Scientist: The target is human testicular acid phosphatase (ACP4): LPEGPLVFVALVFRHGDRAPLASYPMDPHKEVASTLWPRGLGQLTTEGVRQQLELGRFLRSRYEAFLSPEYRREEVYIRSTDFDRTLESAQANLAGLFPEAAPGSPEARWRPIPVHTVPVAEDKLLRFPMRSCPRYHELLREATEAAEYQEALEGWTGFLSRLENFTGLSLVGEPLRRAWKVLDTLMCQQAHGLPLPAWASPDVLRTLAQISALDIGAHVGPPRAAEKAQLTGGILLNAILANFSRVQRLGLPLKMVMYSAHDSTLLALQGALGLYDGHTPPYAACLGFEFRKHLGNPAKDGGNVTVSLFYRNDSAHLPLPLSLPGCPAPCPLGRFYQLTAPARPPAHGVSCHGPYEAAIPPAPVVP

The starting nanobody, numbered sequentially along its chain, is: ELQLVESGGGLVQAGGSLTVSCAASGRTFSDYEMGWSRQAPGKERELVAGIYSGGSTYYADTVKGRFTISRDNAKNTLYLQMNSLKPEDTAMYYCAAGYEGDYSLEYDYWGQGTQVTVSG

Predicted complex (target, then binder):
């Protein structure tokens, strides 16, 4: 289909590079963590700021013809989770996207840009999965009890035992999730020039990456991938579609919505779209939804709009164009709704207690 | 290296109240998401309540309206006030802490537990 002009963009991106979220007990760098990570564990680093500024500059260039270089509050809405690293990432991104509004510009042109957030406990839009959702825990348990997951766990028994010995970290409960935490620490340290322990060989790192992929697959994939998505990434997907529907129906000037969030947010969204590729989104990875007027085809019931997806996961290369399974880009909006419907919450809501438990109807989903 | 020690458990009659506490030692108590979980004999451990570093709270539906989680960052202490106790609340209660971040379902540090028994 011939591409027409952009009419709306939704962007979801992971925060930039950060200090490790945790140390493991036998981490050789643990005792000097305050020196190595002066802003604290989990905090955005100087490199994370640079990555987000670079992402913002990429977005400035990509949307040069669509979005004024002048920030206009009616045209752009920015939402973040309530974490320093995601709030700071949004600010750094916006400094690249609207460079004349950035700190350090001449006073007449500098302009603070609001980044909206909500308390973490209330953030059903961007924070997934939540410890407070028993139905999601049931779905995850089903996945971790499945034969494929158990067979892989059994195959890694020796590796996981050695990992406990090297790290001092108990892997009881969620062994693969806890192994990922070790990988996260090692990768953060390596990215900042710290020597890895001798036991953290390339083979160990490769095995940890395989473990991470299986664990992520259990979280966002089969079994019951669509129901998992209804509780997680489908909520955000529904909000993206609803925002465009409002803009179109009411003729609003809003052109762009930006979501500063986490790898888990992107993974859940990829799961809802059927586009998880087996890899963790890197720092500052960006998944974009581009809504365009369709040229050359008469429209039915909103069919004159198409949705195209891109995934920027490597700043050294052009963004990857993505297509929903069953809808080559550019996907007609009606078909996009149809294909994503099973992964999106139904209109009558989804309950963390499951639809069969309720003597009272499940609460409506609030985008 | 956060260490968590629960206290305050005991026997209480149905309809009664009890407060359990969790003393934390180590740096950065104020940086953790904290929570209470419980495990009844022969059952899986279940989440009871949680509280984020910023003070926002969440509760399991089975205890909502009856239990209150709170934290005192100056004393490095987590509390669970349990009111209108039922025999079904009988369990070992565990204090837990997790880093706020991309982790979501399991806590990183756990205490040894304190037994709460509700008779009646």

Colleague: All structures and binding outcomes here are computed rather than measured.

Scientist: The first step is S104F in the binder's CDR3, where serine's backbone hydrogen-bonds to target R131. Does this variant bind less well than the starting design?

Colleague: No, it is predicted to bind about as well, so the baseline stays. The pose shifts, and F104 lies against target F128, I216, H219, V220, S264 and L267. Binder L105 loses target H137 and L140, which may offset filling that largely nonpolar pocket.

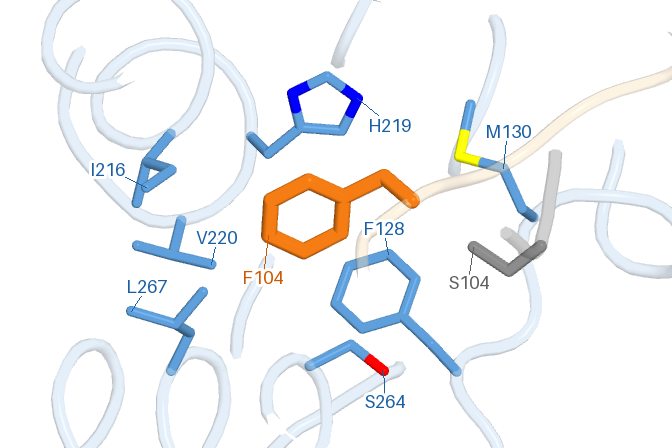
S104F, with the old binder laid onto the new pose, shows the old side chain in gray, the new in orange, and target residues including F128 and H219 in blue. The close-ups each come from a single predicted structure, whose polar contacts are dashed; a bond that most other predictions lack is treated as absent in the text.

Scientist: Next come D31E, G50E and E106M. Binder D31 and G50 have no steady partners; E106 bonds to target R131 through its backbone and sits near the like-charged E174. Could these changes weaken the interaction?

Colleague: Unlikely; predicted binding is similar, and they are dropped. In a shifted pose, M106 meets target L140, E50 meets R131, and E31 grazes L21 and L41. Any relief of repulsion may be offset by binder L105 losing contacts.

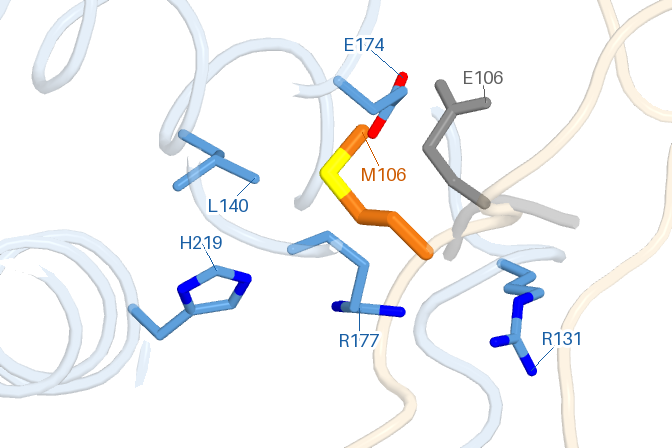
E106M is shown with target R131, L140, E174 and R177.

Scientist: Take Y58H and Y103W. Binder Y58 rests on target R131 and S132, while Y103 brushes R127. Suppose I claim this variant binds better. Do you agree?

Colleague: I disagree; it is predicted to be about equal, so the baseline stands. H58 keeps only target S132, while W103 reaches F128, M130, Y136 and H219 and hydrogen-bonds to S264. The contacts don't explain why that extra packing brings no gain.

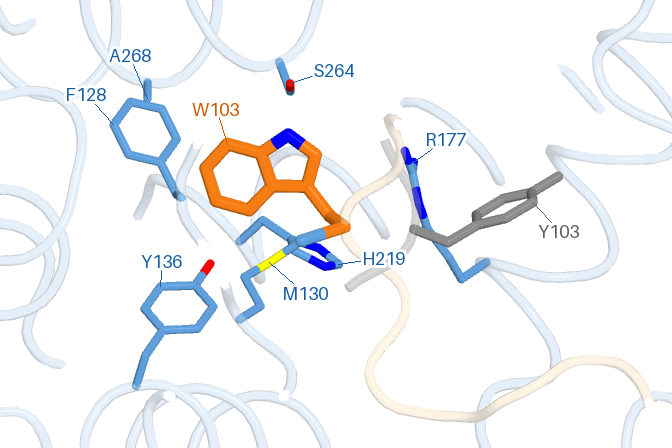
Y103W is shown with target F128, Y136 and H219, with the old binder laid onto the new pose.

Scientist: S104L replaces the serine whose backbone bonds to target R131. Is this a stronger binder?

Colleague: No, it is predicted to be far weaker and is discarded. No reliable pose emerges, so contacts cannot explain it. Since phenylalanine is tolerated, hydrophobicity alone seems a poor guide here.

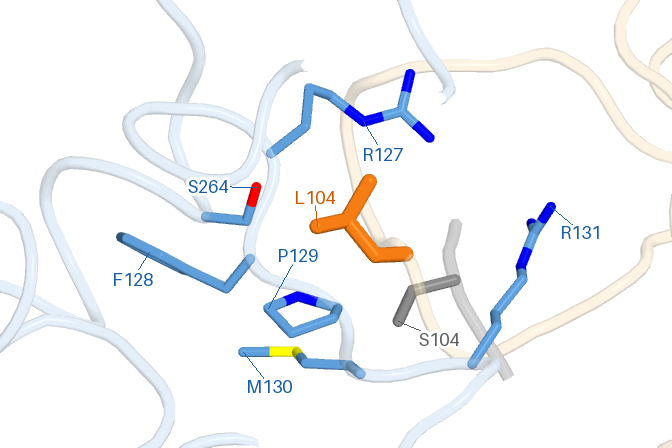
S104L is shown with target R127, M130 and R131.

Scientist: Now S104W, L105D and Y107F. Binder S104 bonds to target R131, L105 touches M130, H137 and L140, and Y107 contacts R131 and R178. Does this variant bind less well?

Colleague: No, it is predicted to bind better and becomes the baseline. The pose shifts, with W104 filling the pocket around target I216, V220 and L267 and hydrogen-bonding to H219. D105 forms a salt bridge with target R127, F107 stays on R131, and binder D102 reaches H15 and R18. A buried ring beside a charge pair plausibly helps, but no single change can be credited.

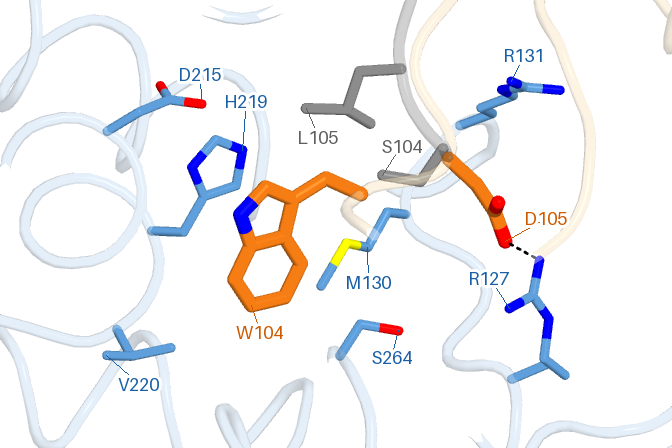
S104W and L105D are shown with target R127, R131 and H219.

Scientist: Consider G50E with W104F. Binder G50, in CDR2, has no steady contact, and W104 holds that pocket and its bond to target H219. Could the pair weaken the interaction?

Colleague: Unlikely; it is expected to strengthen it, and both changes carry forward. E50 forms a salt bridge with target R131, while F104 loses the hydrogen bond but adds F128. Either charge pairing or ring fit could be responsible.

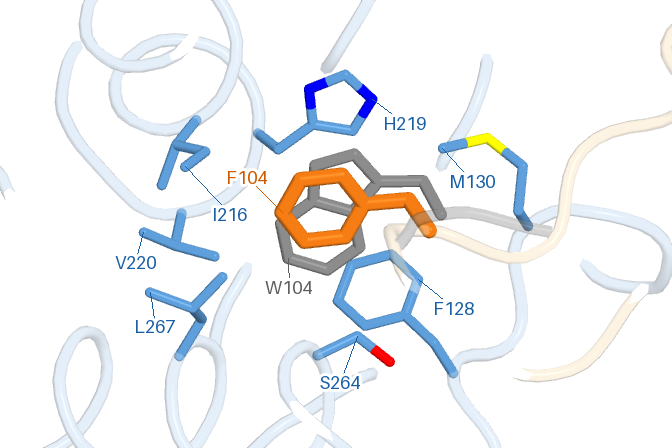
W104F is shown with target F128, I216, H219 and L267.

Scientist: Next are R27D and D31Y in CDR1, with Y109H in CDR3. Binder R27 grazes target S23; the others lack steady partners. Would you agree that this binds better?

Colleague: No, the prediction is about equal, and the baseline holds. D27 and Y31 find no steady partners, and H109 only brushes target R178, so they probably contribute little.

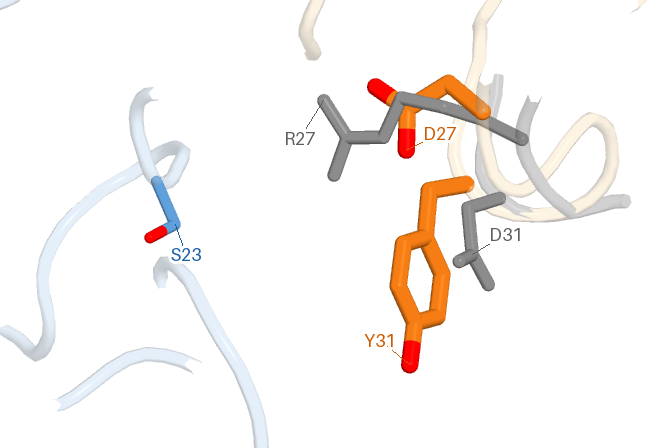
R27D and D31Y are shown with target S23.

Scientist: At those same loosely engaged positions, take R27S, D31Y and Y109E. Is that a stronger binder?

Colleague: No, it is modelled as equivalent and is not kept. S27 has no steady contact, Y31 leans on target L41, and E109 pairs with R178. That salt bridge may barely repay the cost of shedding water.

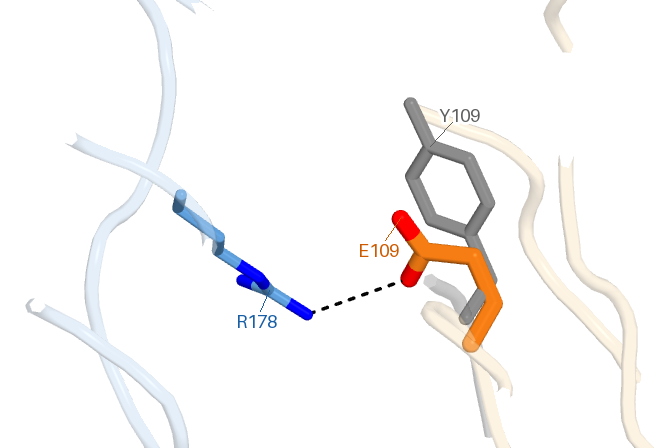
Y109E is shown with target R178.

Scientist: Now Y58V, E100L, F104S and D105W. Binder Y58 touches target A121, E100 contacts F83 and R85, F104 fills the pocket, and D105 pairs with R127 and R131. Does this variant bind less well?

Colleague: Yes, less well by prediction, so the baseline stays. V58 and L100 keep the same partners, S104 hydrogen-bonds to target R127, and W105 takes over much of the pocket. The relocated ring may not make up for losing F104 and the aspartate's salt bridges.

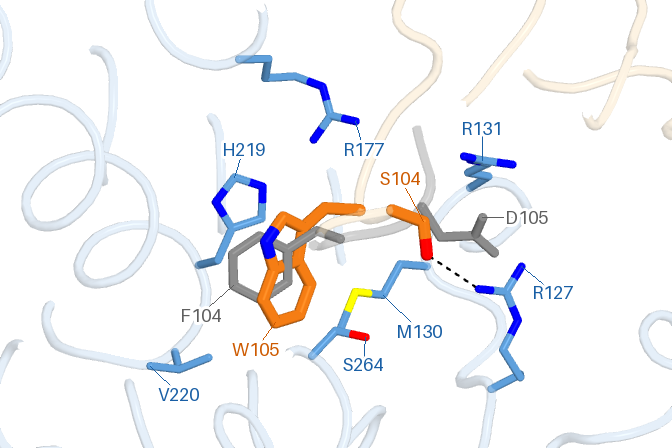
D105W and F104S are shown with target R127, M130 and H219.

Scientist: This step combines R27D, D31Y, G98T and Y109H. Binder R27 skims target S23 and G98 skims R131, while D31 and Y109 lack steady contacts. Could it weaken the interaction?

Colleague: Unlikely; a slight strengthening is predicted, making this the baseline. T98 hydrogen-bonds to target K181, Y31 rests on L41, H109 grazes R178, and D27 remains free. The other three changes are neutral together without G98T, so threonine's new bond plausibly supplies the small gain.

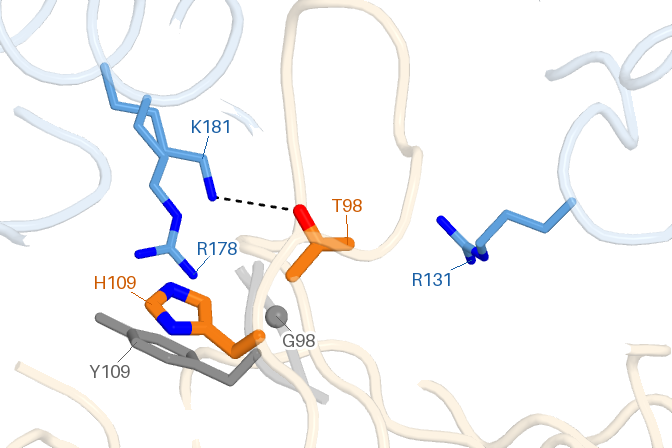
G98T and Y109H are shown with target R131, R178 and K181.

Scientist: Take S56Y and Y103T. Binder S56 bonds to the backbone of target A121. Y103 lies against target W180 and I216 and hydrogen-bonds to D215, with backbone bonds to D263 and S264. My claim is that the variant binds better. Agree or disagree?

Colleague: Disagree; predicted binding is far worse, and neither change is kept. Y56 bonds to target D82 instead. T103 still contacts target W180, D263 and S264 but loses I216 and D215. Threonine is probably too short to replace the tyrosine, though S56Y may share the blame.

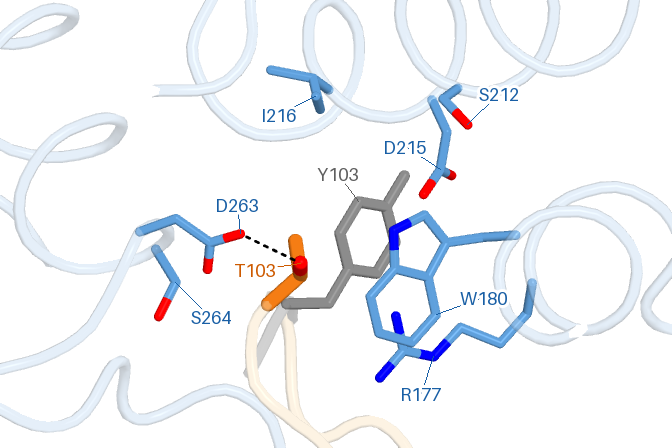
Y103T is shown with target W180, D215 and I216.

Scientist: What about S53R and F107W? Binder S53 has no steady partner, and F107 rests on target R131. Is this variant stronger?

Colleague: No, it is predicted to be weaker, so the baseline holds. W107 stays on target R131, and R53 just reaches L41. Salt bridges from binder E33 to target R127 and binder E44 to target R141 disappear. Added bulk or positive charge may unsettle the fit against this arginine-rich surface.

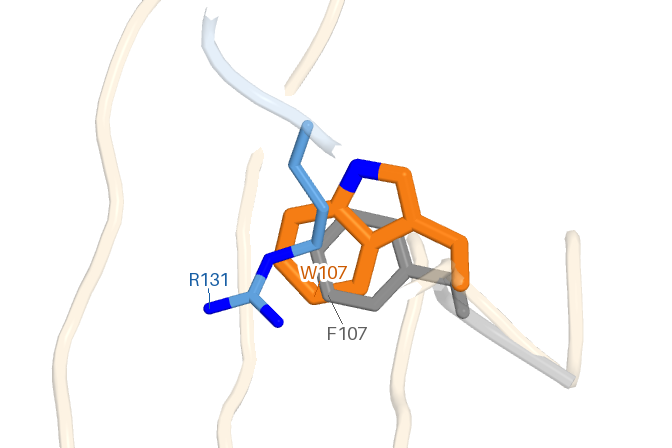
F107W is shown with target R131.

Scientist: Now T98G and F104W. Binder T98 bonds to target K181, and F104 occupies the pocket. Does this variant bind less well?

Colleague: No, about as well in the prediction, and the baseline is unchanged. G98 loses the bond and grazes target R131, while W104 fills the pocket and bonds to H219 and R177. Either ring appears to suit this site.

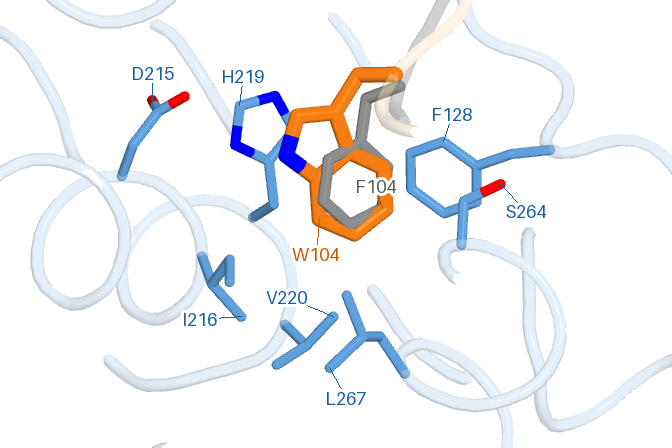
F104W is shown with target F128, I216, H219 and L267.

Scientist: Consider D27S, T98G and F107W. Binder D27 has no steady contact, T98 bonds to target K181, and F107 lies on R131. Could these weaken the interaction?

Colleague: Unlikely; binding is expected to stay similar, and they are not adopted. S27 stays free, G98 brushes target R131, and W107 rests against it. This suggests that T98 matters only modestly, and casts suspicion on S53R in the earlier pair without isolating it.

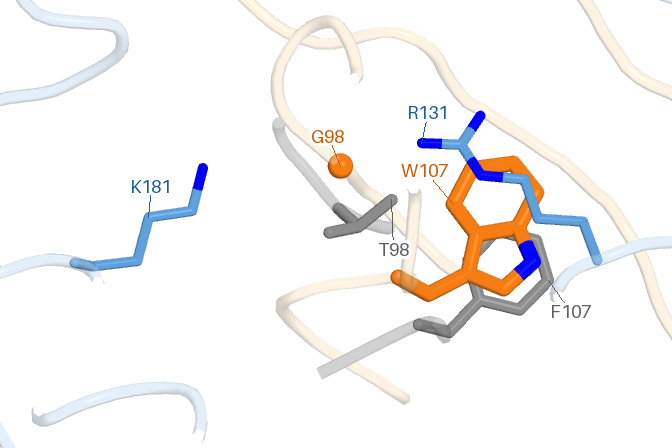
F107W and T98G are shown with target R131 and K181.

Scientist: Which design is best overall?

Colleague: The one carrying R27D, D31Y, G50E, G98T, S104F, L105D, Y107F and Y109H. It is predicted to bind far better than the start, with moderate confidence in its modelled interface. Its sequence is: ELQLVESGGGLVQAGGSLTVSCAASGDTFSYYEMGWSRQAPGKERELVAEIYSGGSTYYADTVKGRFTISRDNAKNTLYLQMNSLKPEDTAMYYCAATYEGDYFDEFDHWGQGTQVTVSG

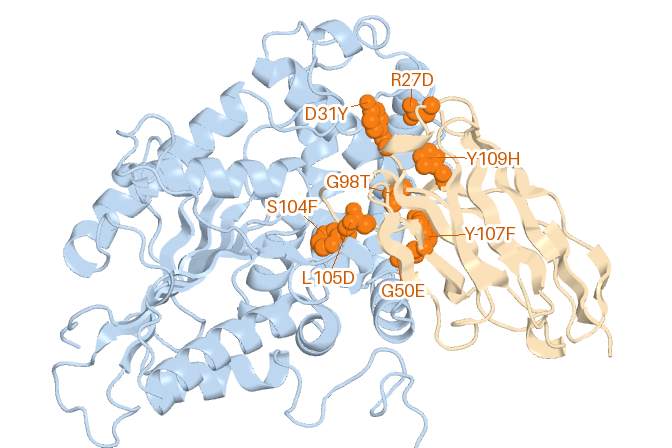
The whole final complex shows the target in pale blue, the binder in pale orange, and side chains that differ from the start as orange spheres.

Scientist: What does this target want from a binder?

Colleague: The predictions favor a CDR3 that combines aromatic and acidic side chains. At binder position 104, phenylalanine or tryptophan suits the pocket lined by target M130, I216, H219 and L267, although phenylalanine alone brings no gain. At 103, tyrosine spans target W180, I216 and D215.

Around those rings, acids meet the target's basic residues: binder D102 pairs with R14, R18 and R85, D105 with R127, E50 with R131, E33 with both R127 and R131, and D108 with K181. Threonine at binder position 98 seems to add a little, while 27, 31 and 109 appear permissive.

The predictions disfavor leucine at 104 in the starting design. They also disfavor combinations that shrink 103, move the ring from 104 onto the acidic position 105, or put arginine at 53, though none of those effects is isolated.